Target sequence, a putative small secreted protein from Abyssicoccus albus: MNKKWIIIGSTVLASLLLTRSVATFIDQEQNELHAFKALKKVKAEFSEYTDAYIIYKTEKESHLGVTQKIYTGEISTDSKRYLFKVNATTLEIISITEQ

Starting binder sequence, a 94-residue minibinder: DRRDRREVLRVSFDGYSIRIYYSRDGGYYVFEFRLYPNGDDNEPALIIYFEQDRRGDPDDDSPRELAREVFRRFRKIIREFIDDFRRRDFERNR

The two are predicted to dock like this:
Amino acid sequence: MNKKWIIIGSTVLASLLLTRSVATFIDQEQNELHAFKALKKVKAEFSEYTDAYIIYKTEKESHLGVTQKIYTGEISTDSKRYLFKVNATTLEIISITEQ
Amino acid sequence: DRRDRREVLRVSFDGYSIRIYYSRDGGYYVFEFRLYPNGDDNEPALIIYFEQDRRGDPDDDSPRELAREVFRRFRKIIREFIDDFRRRDFERNR
């Protein structure tokens, strides 16, 4: 097949699918960067750590009757594990609790 | 960059396809878990980003074997997510 000329023949459908795929990709990248910034804020509270994870999907949590979206994860240093919660809207650390 | 990561393991787990991606970030080993419901490859239901300080182990650098070990560490979290996701879906579709 001639790649360039066949593409012209089906450009309308391919353009619609590509546009939707690009928009979805951009939204996903922004969400992942937001979660990564949250993890970065937590990491700044530790001089060193051995491992860390964050779950990119936010969870809803009620505290004193107020519902907020949070990121959760854990960070480990010197055989200690800390559960963290970060406000997904403000990126402020809600808590870091030793497990 | 996420485009530089490579998929090193796929696991079918409790009705999900779990794709595990590997890369390096400075001295850290980086793993991303992307959970896809069966029959839906468009949007992951869950993404877990995990990084770990470089091990001083002179052993092999088999990313696939490391991914299996790391997956075992997250297996409980993944199962709890799947159970919770199914519970919410059942309640929503009533």

The site centers on a target strand, T50 to I55, with its flanking loops and the nearby helical residues E32, F36, L39 and K43. The binder's fourth strand pairs with this segment through backbone hydrogen bonds, while its third strand and its helix add side-chain contacts. Below, residues belong to the binder unless labeled as the target's. All structures and binding effects described here are computed, not measured.

## Round 1: L46->Y and F74->A

L46, on the pairing strand, rests against target I55, and F74, on the helix, against target Y53. Introduced into the starting binder, L46->Y and F74->A give a predicted affinity that is severely compromised.

No reliable bound structure emerges. Alanine may leave a gap beside target Y53, or tyrosine may crowd target I55, but the two effects cannot be separated. Both substitutions are dropped.

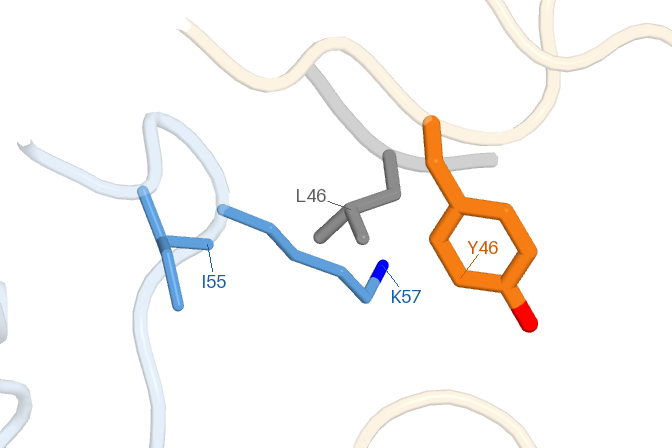
L46->Y laid onto the earlier design's pose, with the old side chain gray, the new one orange, and target I55 and K57 blue. Only one of the repeated predictions is pictured each time, with dashes for its possible hydrogen bonds; the text goes by what most predictions agree on, which may be fewer bonds.

## Round 2: A45->E and D53->G

At one end of the pairing strand, A45 grazes target K57. At the other, D53 lies against target T50 and shares a backbone hydrogen bond with it. In the prediction, combining A45->E with D53->G appears highly detrimental to binding.

The binder cannot be placed with confidence. Glycine can still make backbone hydrogen bonds, but its flexibility may fray the end of the strand. The starting design stands.

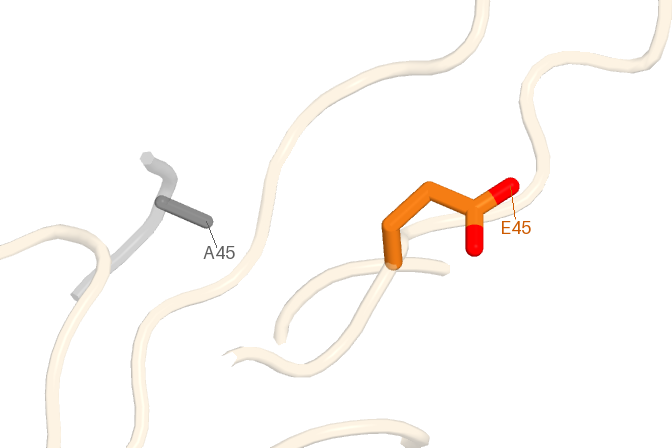
A45->E laid onto the earlier design's pose, with no target residue near enough to draw.

## Round 3: Y28->F, N38->P, D53->L and F74->L

Y28, on the third strand, touches target Y49 and hydrogen-bonds to its backbone. Loop residue N38 has no stable target contact, D53 meets target T50, and F74 meets target Y53. The computed binding outlook for these four substitutions is likely positive.

F28 stays against target Y49 without the hydrogen bond, L53 and L74 preserve their predecessors' contacts, and P38 remains off the interface. Elsewhere, R55 gains a salt bridge to target D78, while R34 and I47 lose contact with target E32, and F50 with target A52. Leucine suits a strand better than aspartate or glycine and may steady the pairing, although no single substitution can be credited. All four carry forward in the best design so far.

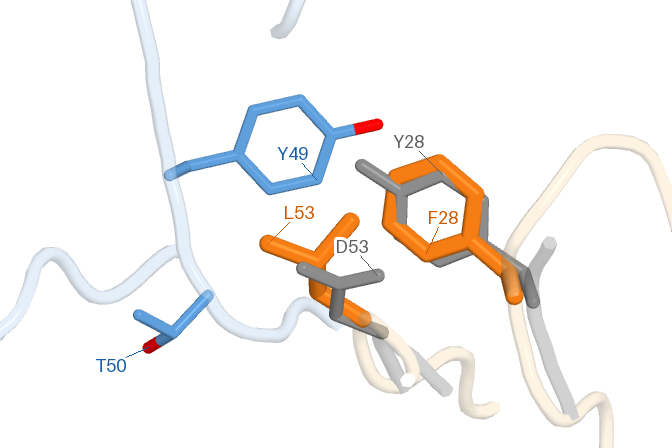
D53->L and Y28->F, with target Y49 and T50.

## Round 4: E32->Q and E51->D

Binder E32, on the third strand, sits near the like charge of target E32. E51, on the pairing strand, forms a salt bridge with target K43, a hydrogen bond with target Y49 and a backbone hydrogen bond with target A52. The variant carrying E32->Q and E51->D is predicted to lose much of its affinity.

Q32 removes the like-charge pairing, and R2 gains a salt bridge to target E29. D51 still engages target K43 and A52 but loses the bond to target Y49, which suggests that glutamate's extra reach matters. Neither substitution is kept.

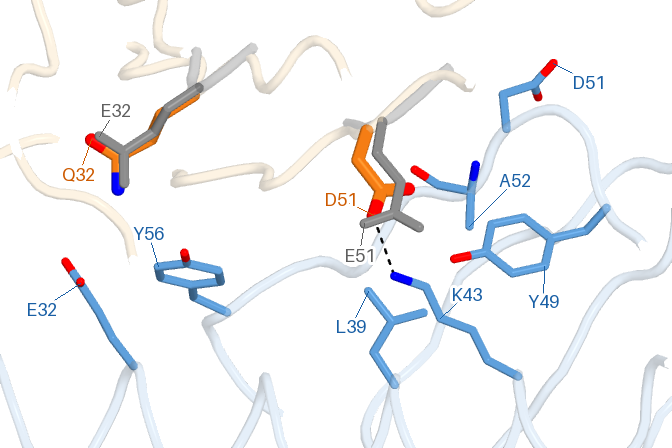
E51->D and E32->Q, with target E32, K43, Y49, A52 and Y56.

## Round 5: E51->L and R55->H

E51->L and R55->H each replace a salt-bridging residue: E51 pairs with target K43, and R55, in a loop, with target D78. The modeled consequence is that binding worsens sharply.

L51 keeps the backbone bond and nestles against target F36, L39 and K43, but H55 finds no lasting partner. The binder shifts, bringing D25 to target F36 and K40 while binder Y49 leaves target L39 and Y56. The new contacts apparently cannot make up for those lost, and the variant is set aside.

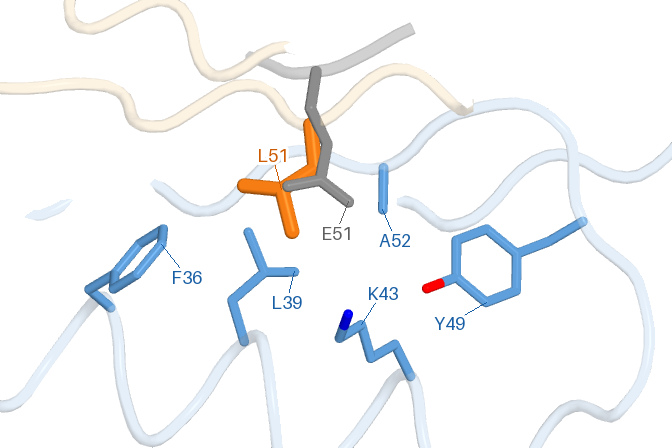
E51->L, with target F36, L39, K43, Y49 and A52.

## Round 6: I48->W and Y49->W

In the middle of the pairing strand, I48 touches target Y53. Binder Y49 lies among target F36, L39, I54 and Y56, and shares a backbone hydrogen bond with that isoleucine. For the modeled complex, I48->W with Y49->W is a strongly affinity-reducing change.

No dependable pose is found. Two adjacent tryptophans may be too bulky to let the strands meet. Neither is retained.

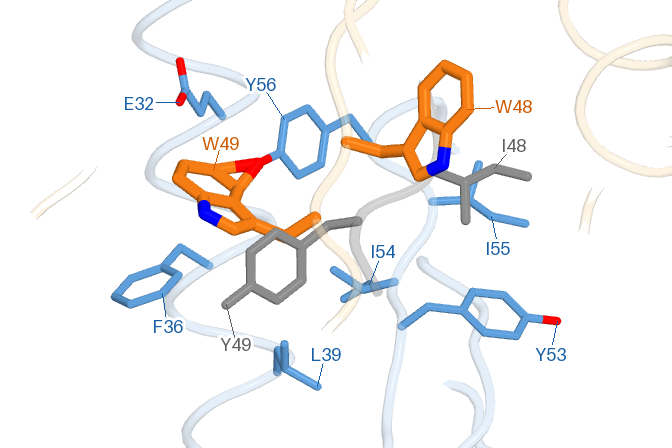
Y49->W and I48->W, with target F36, L39, Y53, I54, I55 and Y56.

## Round 7: R2->Y, Y49->L, R55->K and F85->L

Loop residues R2 and R55 form salt bridges with target E32 and D78, respectively. Binder Y49 covers the hydrophobic patch around target F36, and F85, on the helix, has no stable target contact. Introduced together, these substitutions give a computed affinity that is badly compromised.

Both salt bridges disappear. L49 touches target A35, F36 and I54 but misses target L39 and Y56. Y2 meets target L33, L85 brushes target K57, and F81 reaches target I55. Poorer coverage of the patch and lost charge pairing probably both contribute. The best design so far is unchanged.

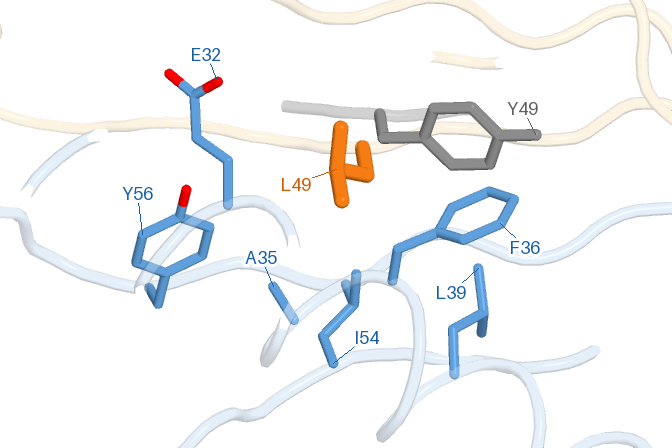
Y49->L, with target A35, F36, L39, I54 and Y56.

## Round 8: R2->Q, F28->I, I47->M and Q52->R

R2 pairs with target E32, and F28 leans on target Y49. On the pairing strand, I47 contacts target Y56 through both packing and a backbone hydrogen bond, and Q52 touches target D51. As modeled, this set appears very detrimental to binding.

The binder's placement is too uncertain for contacts to explain the result, and all four substitutions are discarded.

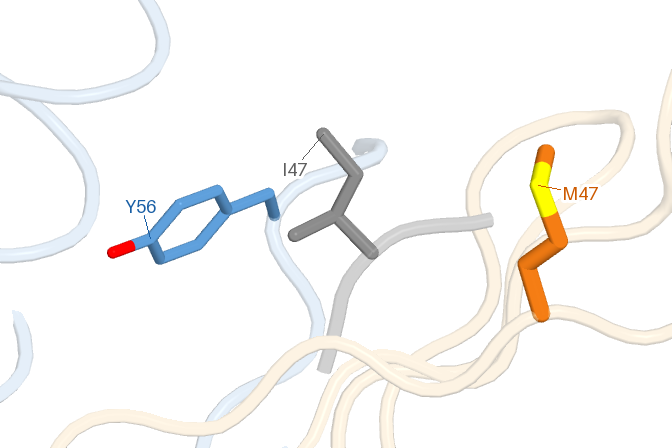
I47->M laid onto the earlier design's pose, with target Y56.

## Round 9: F28->V, L46->W, L53->Y and L74->I

F28, L46, L53 and L74 rest against target Y49, I55, T50 and Y53, respectively. With all four replaced, the predicted binding outlook is strongly negative.

No convincing complex forms. The new side chains are still largely hydrophobic, so size and shape may be the trouble, though the responsible position is unknown. None carries forward.

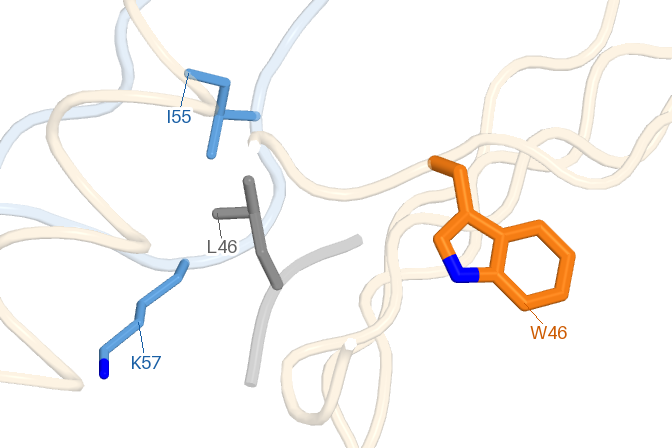
L46->W laid onto the earlier design's pose, with target I55 and K57.

## Round 10: Y49->R and Q52->D

Binder Y49 occupies the target's hydrophobic patch, and Q52 lies against target D51. The variant with Y49->R and Q52->D is expected to lose affinity.

R49 keeps the backbone bond and touches target F36 and Y56, but no longer packs against target L39 or I54. D52 puts a negative charge beside target D51. The contacts of E51 with target Y49 and of R55 with target D78 also go, as does L53's packing against target T50. Charge repulsion may loosen this end of the strand, compounding the thinner packing. The pair is dropped.

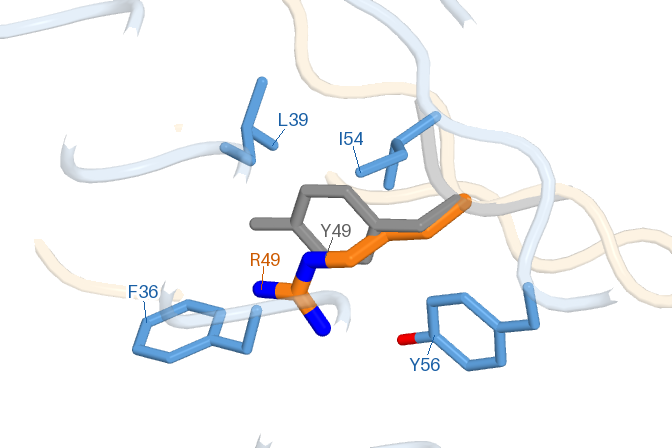
Y49->R, with target F36, L39, I54 and Y56.

## Round 11: R2->Y, F28->Y, Y49->N and E51->D

R2 and E51 form salt bridges with target E32 and K43, F28 and E51 both contact target Y49, and binder Y49 fills the hydrophobic patch. When these four substitutions are modeled, binding worsens greatly.

There is no trustworthy pose to inspect. Small, polar asparagine is unlikely to cover the patch, and aspartate may again fall short of target Y49. The best design so far stays.

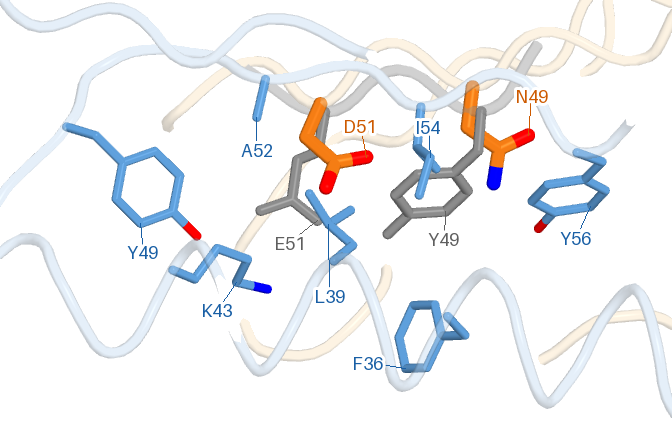
E51->D and Y49->N laid onto the earlier design's pose, with target F36, L39, K43, Y49, I54 and Y56.

## Round 12: E32->F and E51->K

Binder E32 lies close to target E32, while E51 links target K43, Y49 and A52. For the binder in complex with the target, E32->F with E51->K is predicted to be a severely affinity-reducing change.

The bound arrangement is unresolved. Lysine at position 51 would face the positive charge of target K43, plausibly turning attraction into repulsion, though F32 may also contribute. Both are left behind.

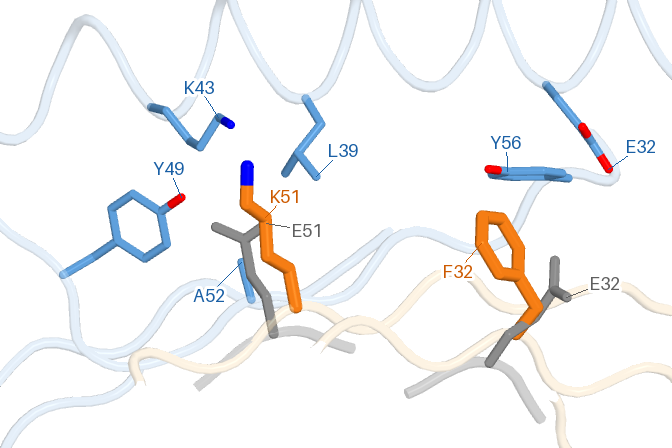
E51->K and E32->F, with target E32, K43, Y49, A52 and Y56.

## Round 13: Y49->L and I77->Y

Binder Y49 spans target F36, L39, I54 and Y56, and I77, on the helix, touches target Y53. Introducing Y49->L and I77->Y gives a predicted affinity that is much reduced.

L49 holds target I54 and Y56 but loses target F36 and L39, and Y77 lies against target I55. R34 regains its salt bridge to target E32, while E51 loses its bond to target Y49 and Q52 leaves target D51. As in round 7, leucine seems too small to span the patch. The variant is not kept.

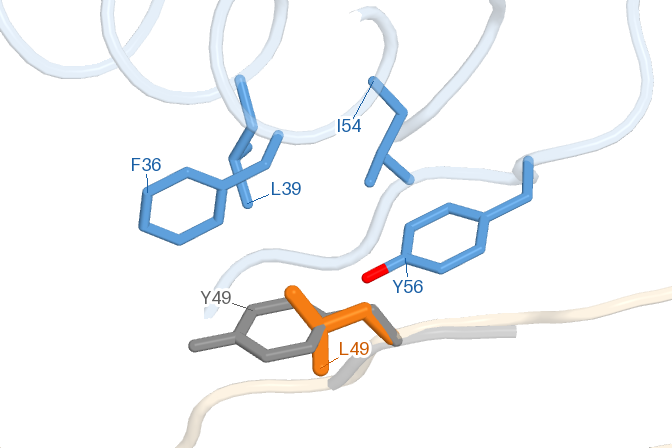
Y49->L, with target F36, L39, I54 and Y56.

## Round 14: Q52->K and F81->Y

Q52 touches target D51. F81, on the helix, has no stable target contact in the best design so far. Together, Q52->K and F81->Y appear beneficial to predicted binding.

K52 only skims target T50 and D51, and Y81 makes no lasting contact. The new interactions lie elsewhere: L46 reaches target K57, and R73, on the helix, gains a salt bridge to target E74 and a hydrogen bond to target S76. Meanwhile, I77 leaves target Y53. Lysine may suit the nearby acidic target D51, but arginine here accompanies a large predicted loss in round 8, and the substituted residues' own contacts do not explain the gain. Both substitutions join the best design so far.

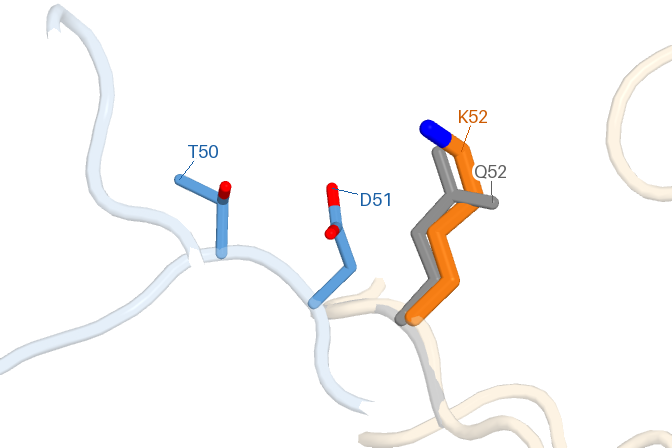
Q52->K, with target T50 and D51.

## Round 15: N42->E, Y49->R, K52->I and D57->E

Loop residues N42 and D57 have no regular target partners, K52 grazes target T50 and D51, and binder Y49 sits in the hydrophobic patch. The computed binding outlook for this combination is decidedly negative, with a large loss.

The binder finds no well-defined position. Arginine may again fit the patch poorly, although the accompanying substitutions prevent firm attribution. All four are dropped.

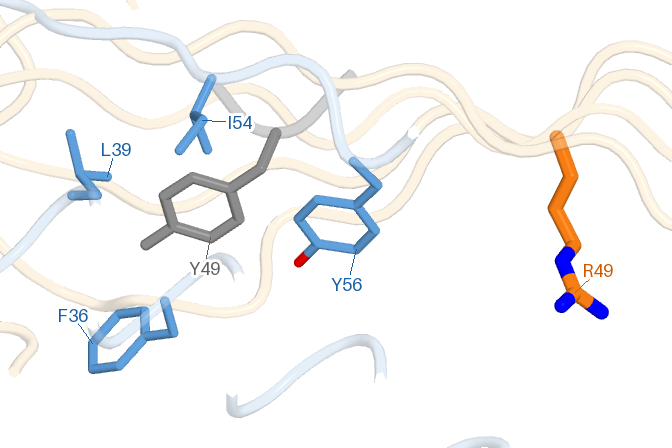
Y49->R laid onto the earlier design's pose, with target F36, L39, I54 and Y56.

## Round 16: R34->K and V70->I

Neither R34, on the third strand, nor V70, on the helix, consistently touches the target in the best design so far. The variant with R34->K and V70->I is predicted to keep about the same affinity.

Both new residues stay off the interface, although I77 regains contact with target Y53. Conservative changes at such positions plausibly matter little, and neither is adopted.

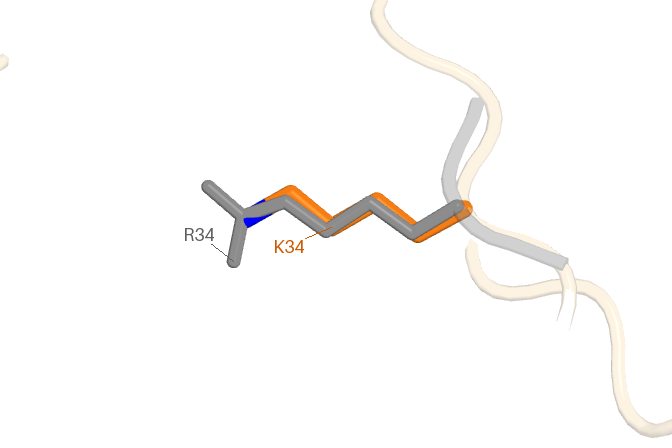
R34->K, with no target residue near enough to draw.

## The resulting design

The overall best is the design from round 14, which is predicted to bind far better than the start and has a confidently modeled interface. It carries Y28->F, N38->P, Q52->K, D53->L, F74->L and F81->Y.

Final binder sequence: DRRDRREVLRVSFDGYSIRIYYSRDGGFYVFEFRLYPPGDDNEPALIIYFEKLRRGDPDDDSPRELAREVFRRLRKIIREYIDDFRRRDFERNR

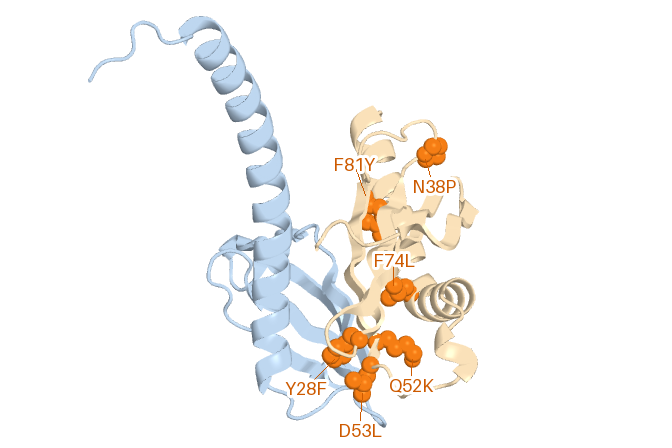
The whole final complex, with the target pale blue, the binder pale orange, and side chains that differ from the start as orange spheres.

The predictions favor a binder strand whose positions 47, 49, 51 and 53 pair with the backbone of target Y56, I54, A52 and T50. On that strand, they favor tyrosine at 49 to span target F36, L39, I54 and Y56, and glutamate at 51 to reach both target K43 and target Y49. Every variant replacing either residue fares worse, though always with other substitutions present.

Around this core, they favor hydrophobic side chains of fitting size: F28 against target Y49, L53 against target T50, and L46, I48, F50 and L74 over the surface formed by target Y53 and I55. Positive residues suit the acidic rim, with R55 meeting target D78, R73 meeting target D51 and E74, and K52 nearby. The predictions argue against tryptophan or glycine in the pairing strand, a smaller or charged residue at 49, a shorter, nonpolar or positive residue at 51, and a negative charge beside target D51.